# Mutating a nanobody against a DUF4325 domain-containing protein

The target was a protein containing DUF4325, a domain of unknown function, and the binder was a 124-residue nanobody.

Target sequence: MTEIKILKEAGSFAENKDIAKRIREKKIMPALEAGNPLILDFEGVDSSTQSFIHVLISELIRTNGPNVLDEISFKNCNTTVEKIIKIVVYYMQDTI

Starting nanobody: EVQLVESGGGLVQPGGSLRLSCAASGRNINFNNVGWYRQAPGKGRELVAGIYSLTGATGYADSVKGRFTISRDNAKNTLYLQMNSLRPEDTAVYYCAFSESLGGGIYAENMDYWGQGTLVTVSS

Co-folded model of the target and the binder:
């Protein structure tokens, strides 16, 4: 099982798209390719942006289908971060 | 305090039907992975049916496909399991559960909160 602490990677306001891309490419993708269950831990993260979450997960969904989310747990999210994640997932399910 | 209370279990003849309910209190479970699990004597808990939070998709154990239907009523914060064409091998204690996380799987090891269980006995 692989756990990624978003606070350590991106700070309490997780908005930097370059950091999101690095997390996706260097940590998320290797864990998924290894078949390891993945936890994205949002403890201490007060807010985020749709662009950060989109960069973090949209390519995974586009490439692997929405079932990739069965391998990714988003833990310790406050209400603001939960809403952003749900919005991004909703739009990806409707993507042309 | 989060509580899950199952109801609707009982004794039923083979071929019969039951509807299980799981009333959640203390937290809105509309955004969580939720499911029904069962445990026969001497066995571990196994998935019966679940709902994935982020996509809304449902999953069923092969042994219950076509016979059982999971649903929920968001207004009542309640999860249901409609069990039709019941068989003696469906005899077990049935539990509802949900995961604290968004996303992830619906298997028993992914669940954080569990009800007390309701006994279903299928016997002639």

The site combined helical target residues (Pro66, Asn67, Leu69, Asp70, Glu82, Ile85, Lys86, Val89, Gln93) with a strand from Ile72 to Lys75. Numbering is sequential along each chain and follows no antibody scheme. All structures and binding effects came from prediction, and none was measured. Each design was compared with the baseline, the best one so far.

## Design 1: G103L

After G103L, the binder was predicted to bind far more loosely. Its CDR3 Gly103 had grazed target Leu69, Ile72 and Ser73, whereas leucine left no reliable pose. Both neighboring residues hydrogen-bonded to the target's backbone, so this close approach probably left little room for a side chain.

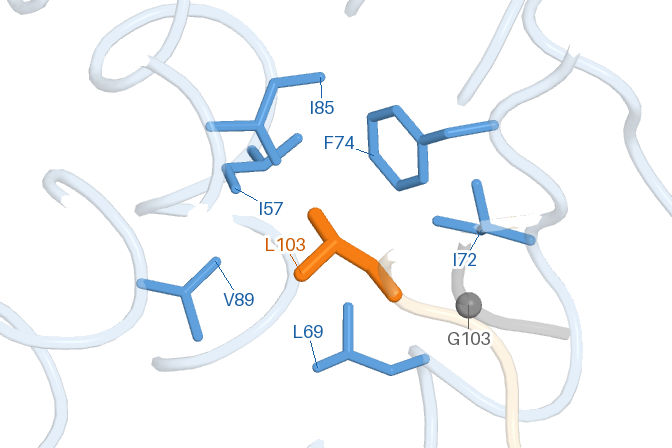
G103L near target Leu69, Ile72 and Phe74, with the old residue gray, the new one orange and the target's residues blue. Here and below, any dashes link polar atoms that lie close in one sampled model; the text goes by what most predictions agree on, which may be fewer bonds.

## Design 2: F31Y + L102N

F31Y + L102N lowered the predicted affinity, and the pose became uncertain. The binder's Phe31 (CDR1) had rested against target Lys86, while its Leu102 (CDR3) had contacted Phe74, Glu82 and Ile85. Polar asparagine would suit that largely greasy patch poorly, though tyrosine's added hydroxyl may also have mattered.

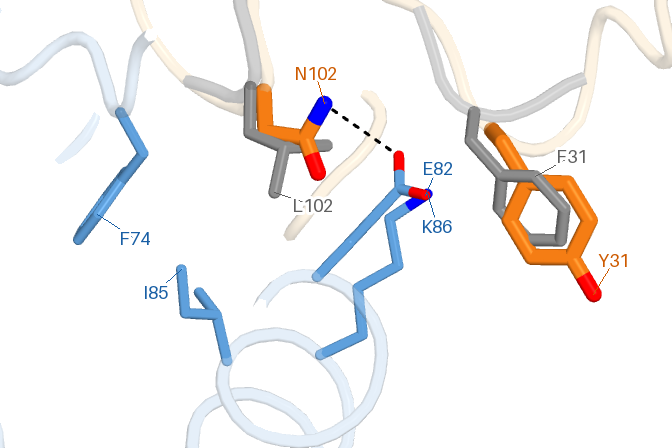
F31Y + L102N with target Phe74, Glu82, Ile85 and Lys86.

## Design 3: N30D + S101A

With N30D + S101A, the binder was expected to bind more tightly. CDR1 residue 30 made no lasting contact in either form, and CDR3 Ala101 leaned on target Lys75 as serine had. These unchanged contacts did not explain the gain. The pair became the baseline.

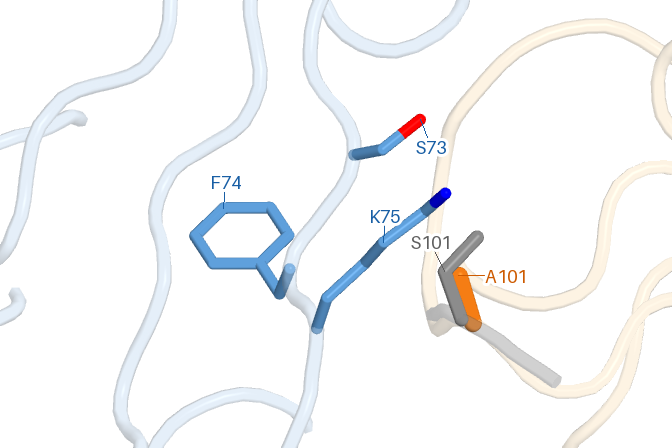
S101A beside target Ser73, Phe74 and Lys75.

## Design 4: L54V

Modeling suggested that, upon L54V, the binder lost much of its affinity. Its CDR2 Leu54 had nestled against target Leu69, Phe74 and Val89, but the valine version could not be placed reliably. Shorter and branched nearer the backbone, valine probably fitted this hydrophobic cluster poorly.

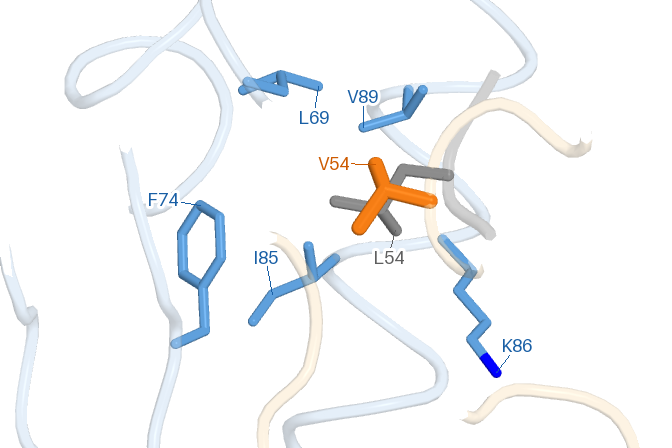
L54V facing target Leu69, Phe74 and Val89.

## Design 5: F31Y + G104P

After F31Y + G104P, binding was predicted to be far weaker, with no convincing pose. The binder's Gly104 (CDR3) had formed backbone hydrogen bonds with target Leu69 and Ile72. Proline lacks an amide hydrogen and restricts the backbone, so it could have broken this pairing, although F31Y again clouded the attribution.

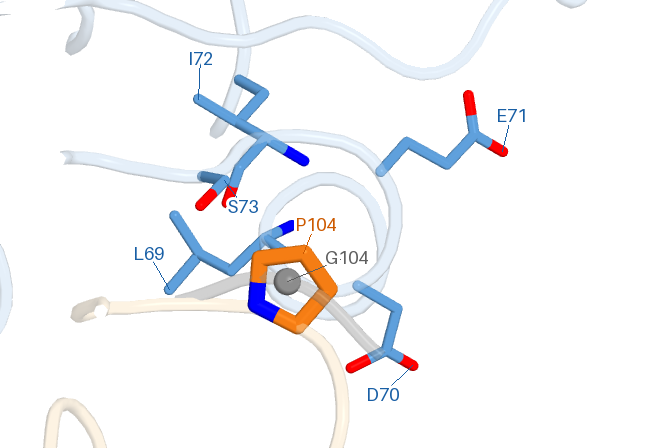
G104P alongside target Leu69 through Ser73.

## Design 6: T55S + E100L

T55S + E100L raised the modeled affinity. In CDR2, Thr55 had made a backbone hydrogen bond to target Gln93; Ser55 instead lay against Pro66 and Asn67 and hydrogen-bonded to Asp70. The binder's Leu54 took up the Gln93 bond and left Val89.

In CDR3, Glu100 had lacked a stable partner, while Leu100 brushed target Glu82. Either the new bond to Asp70 or the removal of a negative charge near Glu82 could have helped. Both mutations were carried forward.

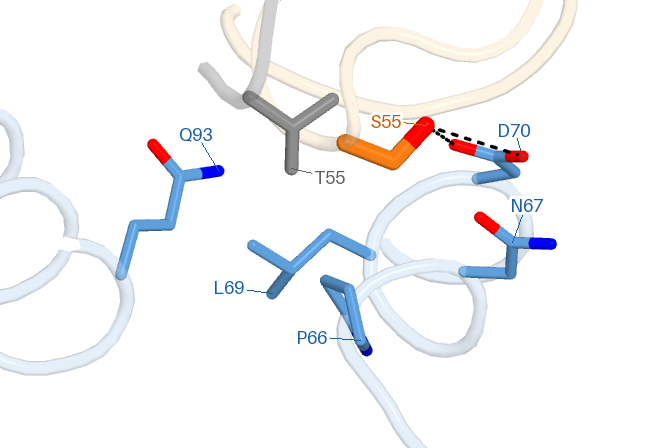
T55S among target Pro66, Asn67, Asp70 and Gln93.

## Design 7: Y52N

With Y52N, the binder was expected to bind less tightly. Its CDR2 Tyr52 had lain against target Asp70. Asparagine hydrogen-bonded to that residue instead, and binder Leu54 regained Val89, but in this baseline these contacts apparently did not make up for the ring's broad surface.

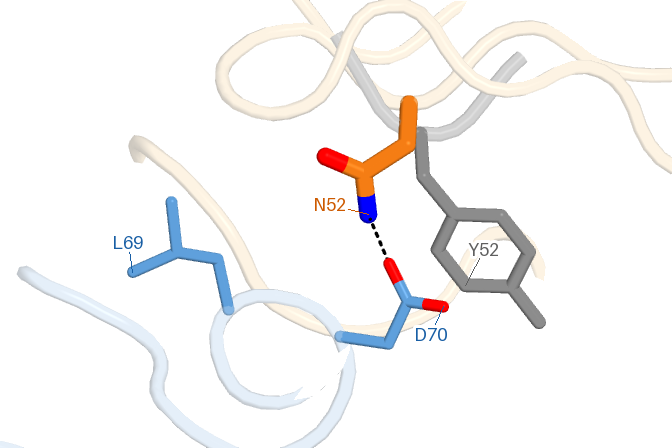
Y52N next to target Leu69 and Asp70.

## Design 8: R27N + L100R

Modeling suggested a large loss of affinity upon R27N + L100R. The binder's Arg27 (CDR1) had formed a salt bridge with target Glu82, which Leu100 also touched lightly. Neither replacement held a contact. Losing the bridge was a plausible cause, and arginine at position 100 did not rebuild it.

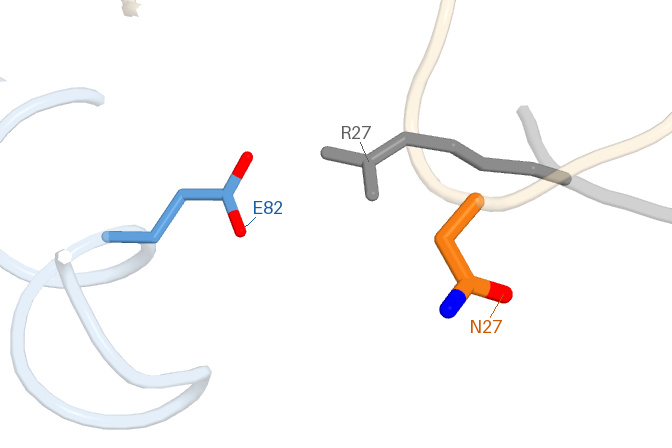
R27N and target Glu82.

## Design 9: A57S

After A57S, the binder was predicted to bind more tightly. CDR2 residue 57 only skimmed target Asn67 and Asp70, before and after. A hydroxyl may suit this polar edge, but no new bond appeared to account for the gain. Ser57 joined the baseline.

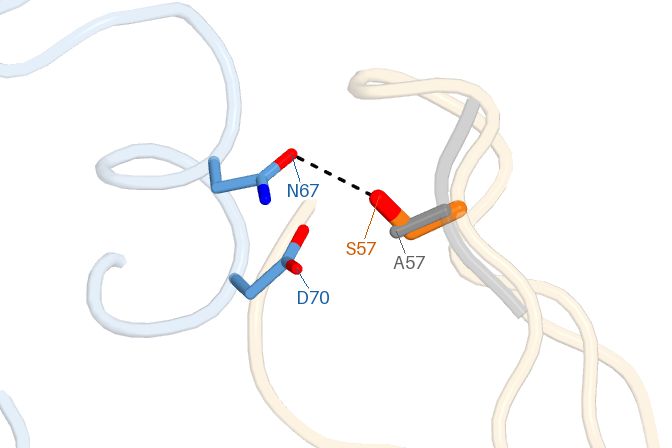
A57S near target Asn67 and Asp70.

## Design 10: Y52N + Y107S

Under Y52N + Y107S, predicted affinity held roughly steady. The binder's Asn52 rested on target Asp70 as tyrosine had, Leu54 regained Val89, and CDR3 residue 107 stayed unengaged. Y52N alone had been unfavorable, so Y107S or the newly present Ser57 may have offset it. The baseline was kept.

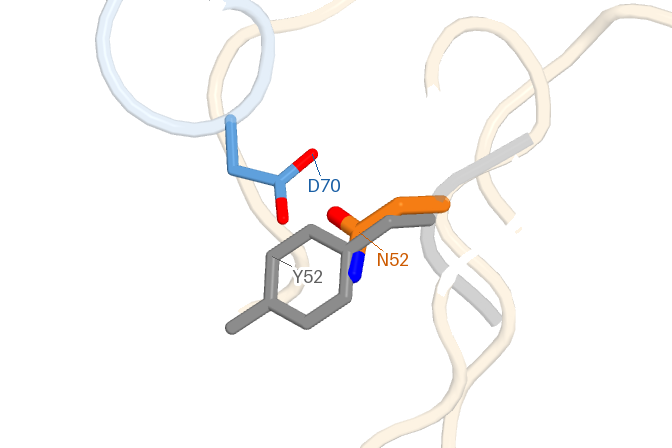
Y52N beside target Asp70.

## Design 11: N28T + S53T

With N28T + S53T, the binder was expected to bind about as tightly. Neither residue 28 (CDR1) nor residue 53 (CDR2) engaged the target in either form. Binder Leu54 again reached target Val89 without evident benefit, and the pair was not adopted.

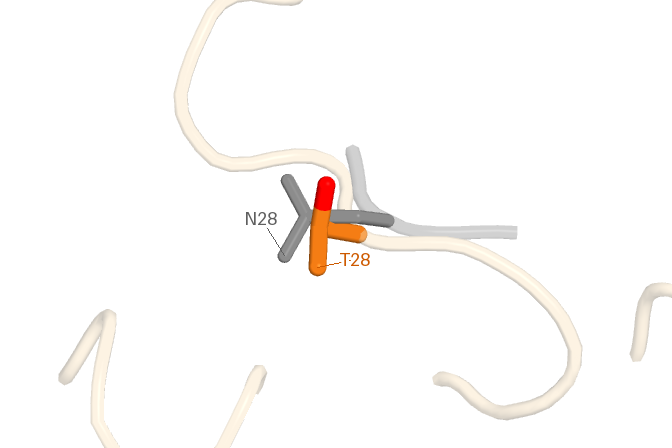
N28T, with no target residue close enough to draw.

## Design 12: E109S + N110D

Modeling suggested that, upon E109S + N110D, the binder retained its affinity. The pair shifted a negative charge one place along CDR3, between positions with no persistent target contact before or after. The baseline stood.

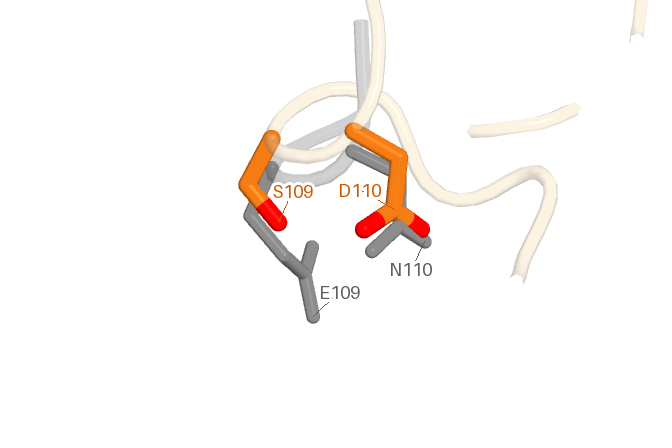
E109S + N110D, with no target residue within drawing range.

## Design 13: S55Y + L102F

After S55Y + L102F, the binder was predicted to bind far more loosely. Its Tyr55 spread over target Pro66, Leu69, Val89 and Gln93 but gave up serine's hydrogen bond to Asp70. Phe102 kept the backbone bond to target Phe74 and traded Lys86 for Cys77.

Elsewhere, binder Asp30 gained a salt bridge with Lys86 and Asn32 a hydrogen bond to Glu82, while Leu54 exchanged its Gln93 bond for contact with Val89. Despite the added contacts, one or both rings may have disturbed the fit.

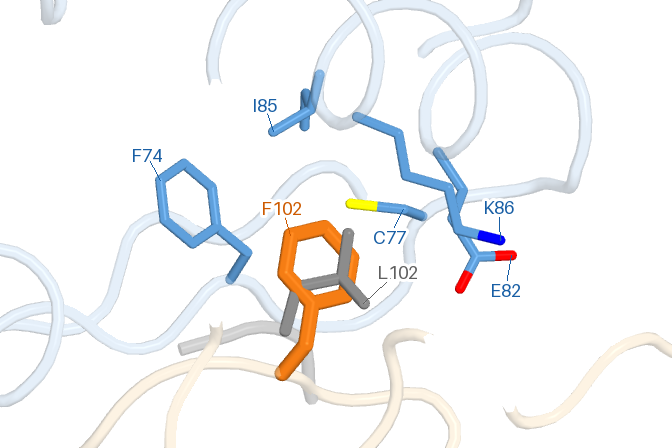
L102F among target Phe74, Cys77, Glu82, Ile85 and Lys86.

## Design 14: L54H

L54H sharply lowered the predicted affinity. The binder's His54 kept target Leu69 and the backbone bond to Gln93, but left Phe74 and hydrogen-bonded to Asp70, while Ser55 lost its own bond there. As with valine, poorer filling of the hydrophobic cluster was a likely cause.

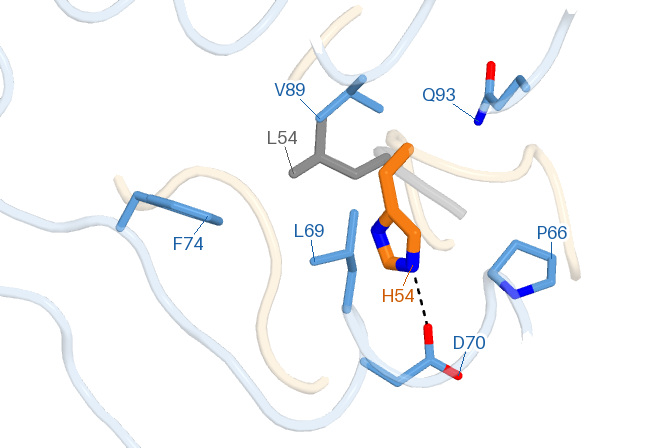
L54H with target Leu69, Asp70, Phe74 and Gln93.

## Design 15: S53T

With S53T, the binder was expected to bind about as tightly as before. Neither serine nor threonine held a target contact, so the extra methyl group seemed immaterial. Ser53 was retained.

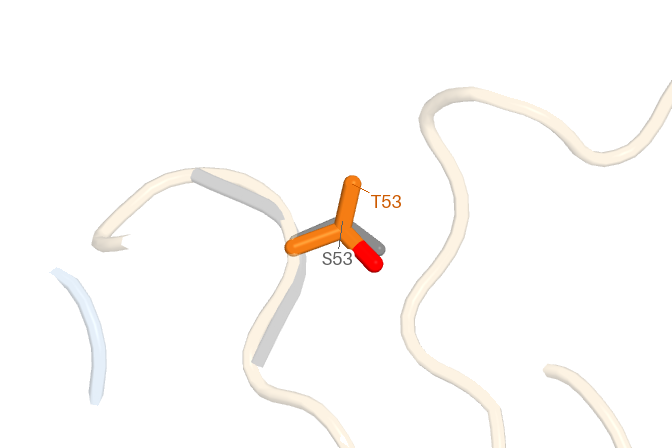
S53T, with no target residue near enough to show.

## Design 16: Y52W + G103K

Modeling suggested that Y52W + G103K cost much of the affinity and left no trustworthy pose. Tryptophan enlarged the binder's ring beside target Asp70, while lysine added a long side chain near Leu69, Ile72 and Ser73. Crowding at position 103 would fit the G103L result, though tryptophan could have contributed.

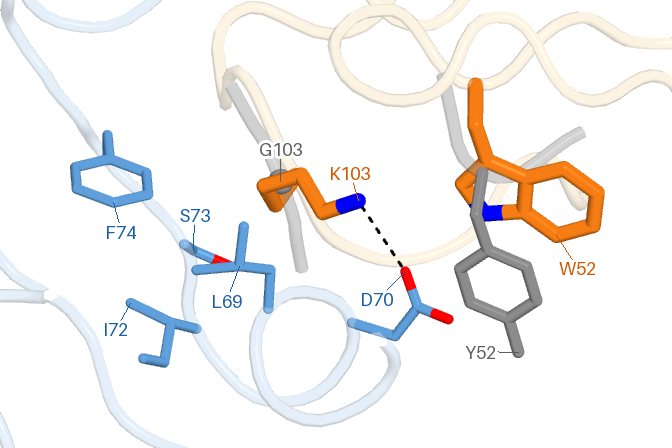
Y52W + G103K near target Leu69, Asp70, Ile72, Ser73 and Phe74.

## The final design

The best design came from Design 9 and carried N30D + T55S + A57S + E100L + S101A. It was predicted to bind far better than the starting nanobody, with moderate confidence in its interface.

Final nanobody: EVQLVESGGGLVQPGGSLRLSCAASGRNIDFNNVGWYRQAPGKGRELVAGIYSLSGSTGYADSVKGRFTISRDNAKNTLYLQMNSLRPEDTAVYYCAFSLALGGGIYAENMDYWGQGTLVTVSS

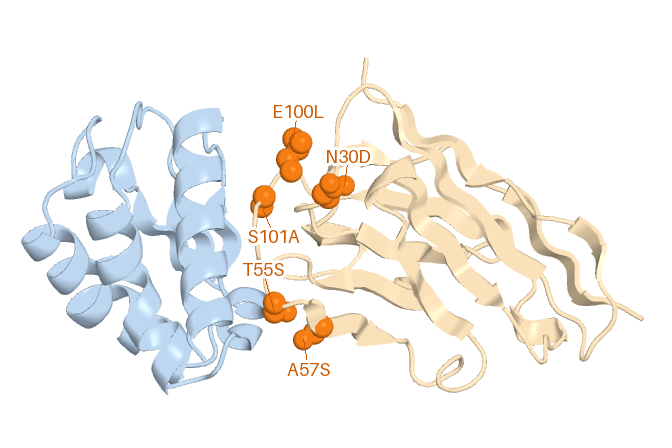
The final complex, with the target pale blue, the binder pale orange and side chains that differ from the start as orange spheres.

## What this target wants

The predictions favored a CDR3 lying closely along the target's strand, with backbone hydrogen bonds from binder Leu102 to Phe74 and from Gly104 to Leu69 and Ile72. They also favored glycine at 103 and two leucines on the hydrophobic surface: Leu54 against target Leu69 and Phe74, and Leu102 against Phe74 and Ile85.

Around this core, the preferred binder had small Ser55 bonding to target Asp70, Ser57 nearby, Tyr52 on Asp70, Phe31 on Lys86 and Ala101 on Lys75. Arg27, seen pairing with Glu82 in one baseline, seemed worth keeping. Changes at binder positions 28, 53, 109 and 110 made little difference.

The clearest things to avoid were bulk at 103 and valine or histidine at 54. Proline at 104, asparagine or phenylalanine at 102, and tyrosine at 31 or 55 were also suspect, though tested only in pairs. Extra contacts did not reliably improve predicted binding when the close fit of these loops was disturbed.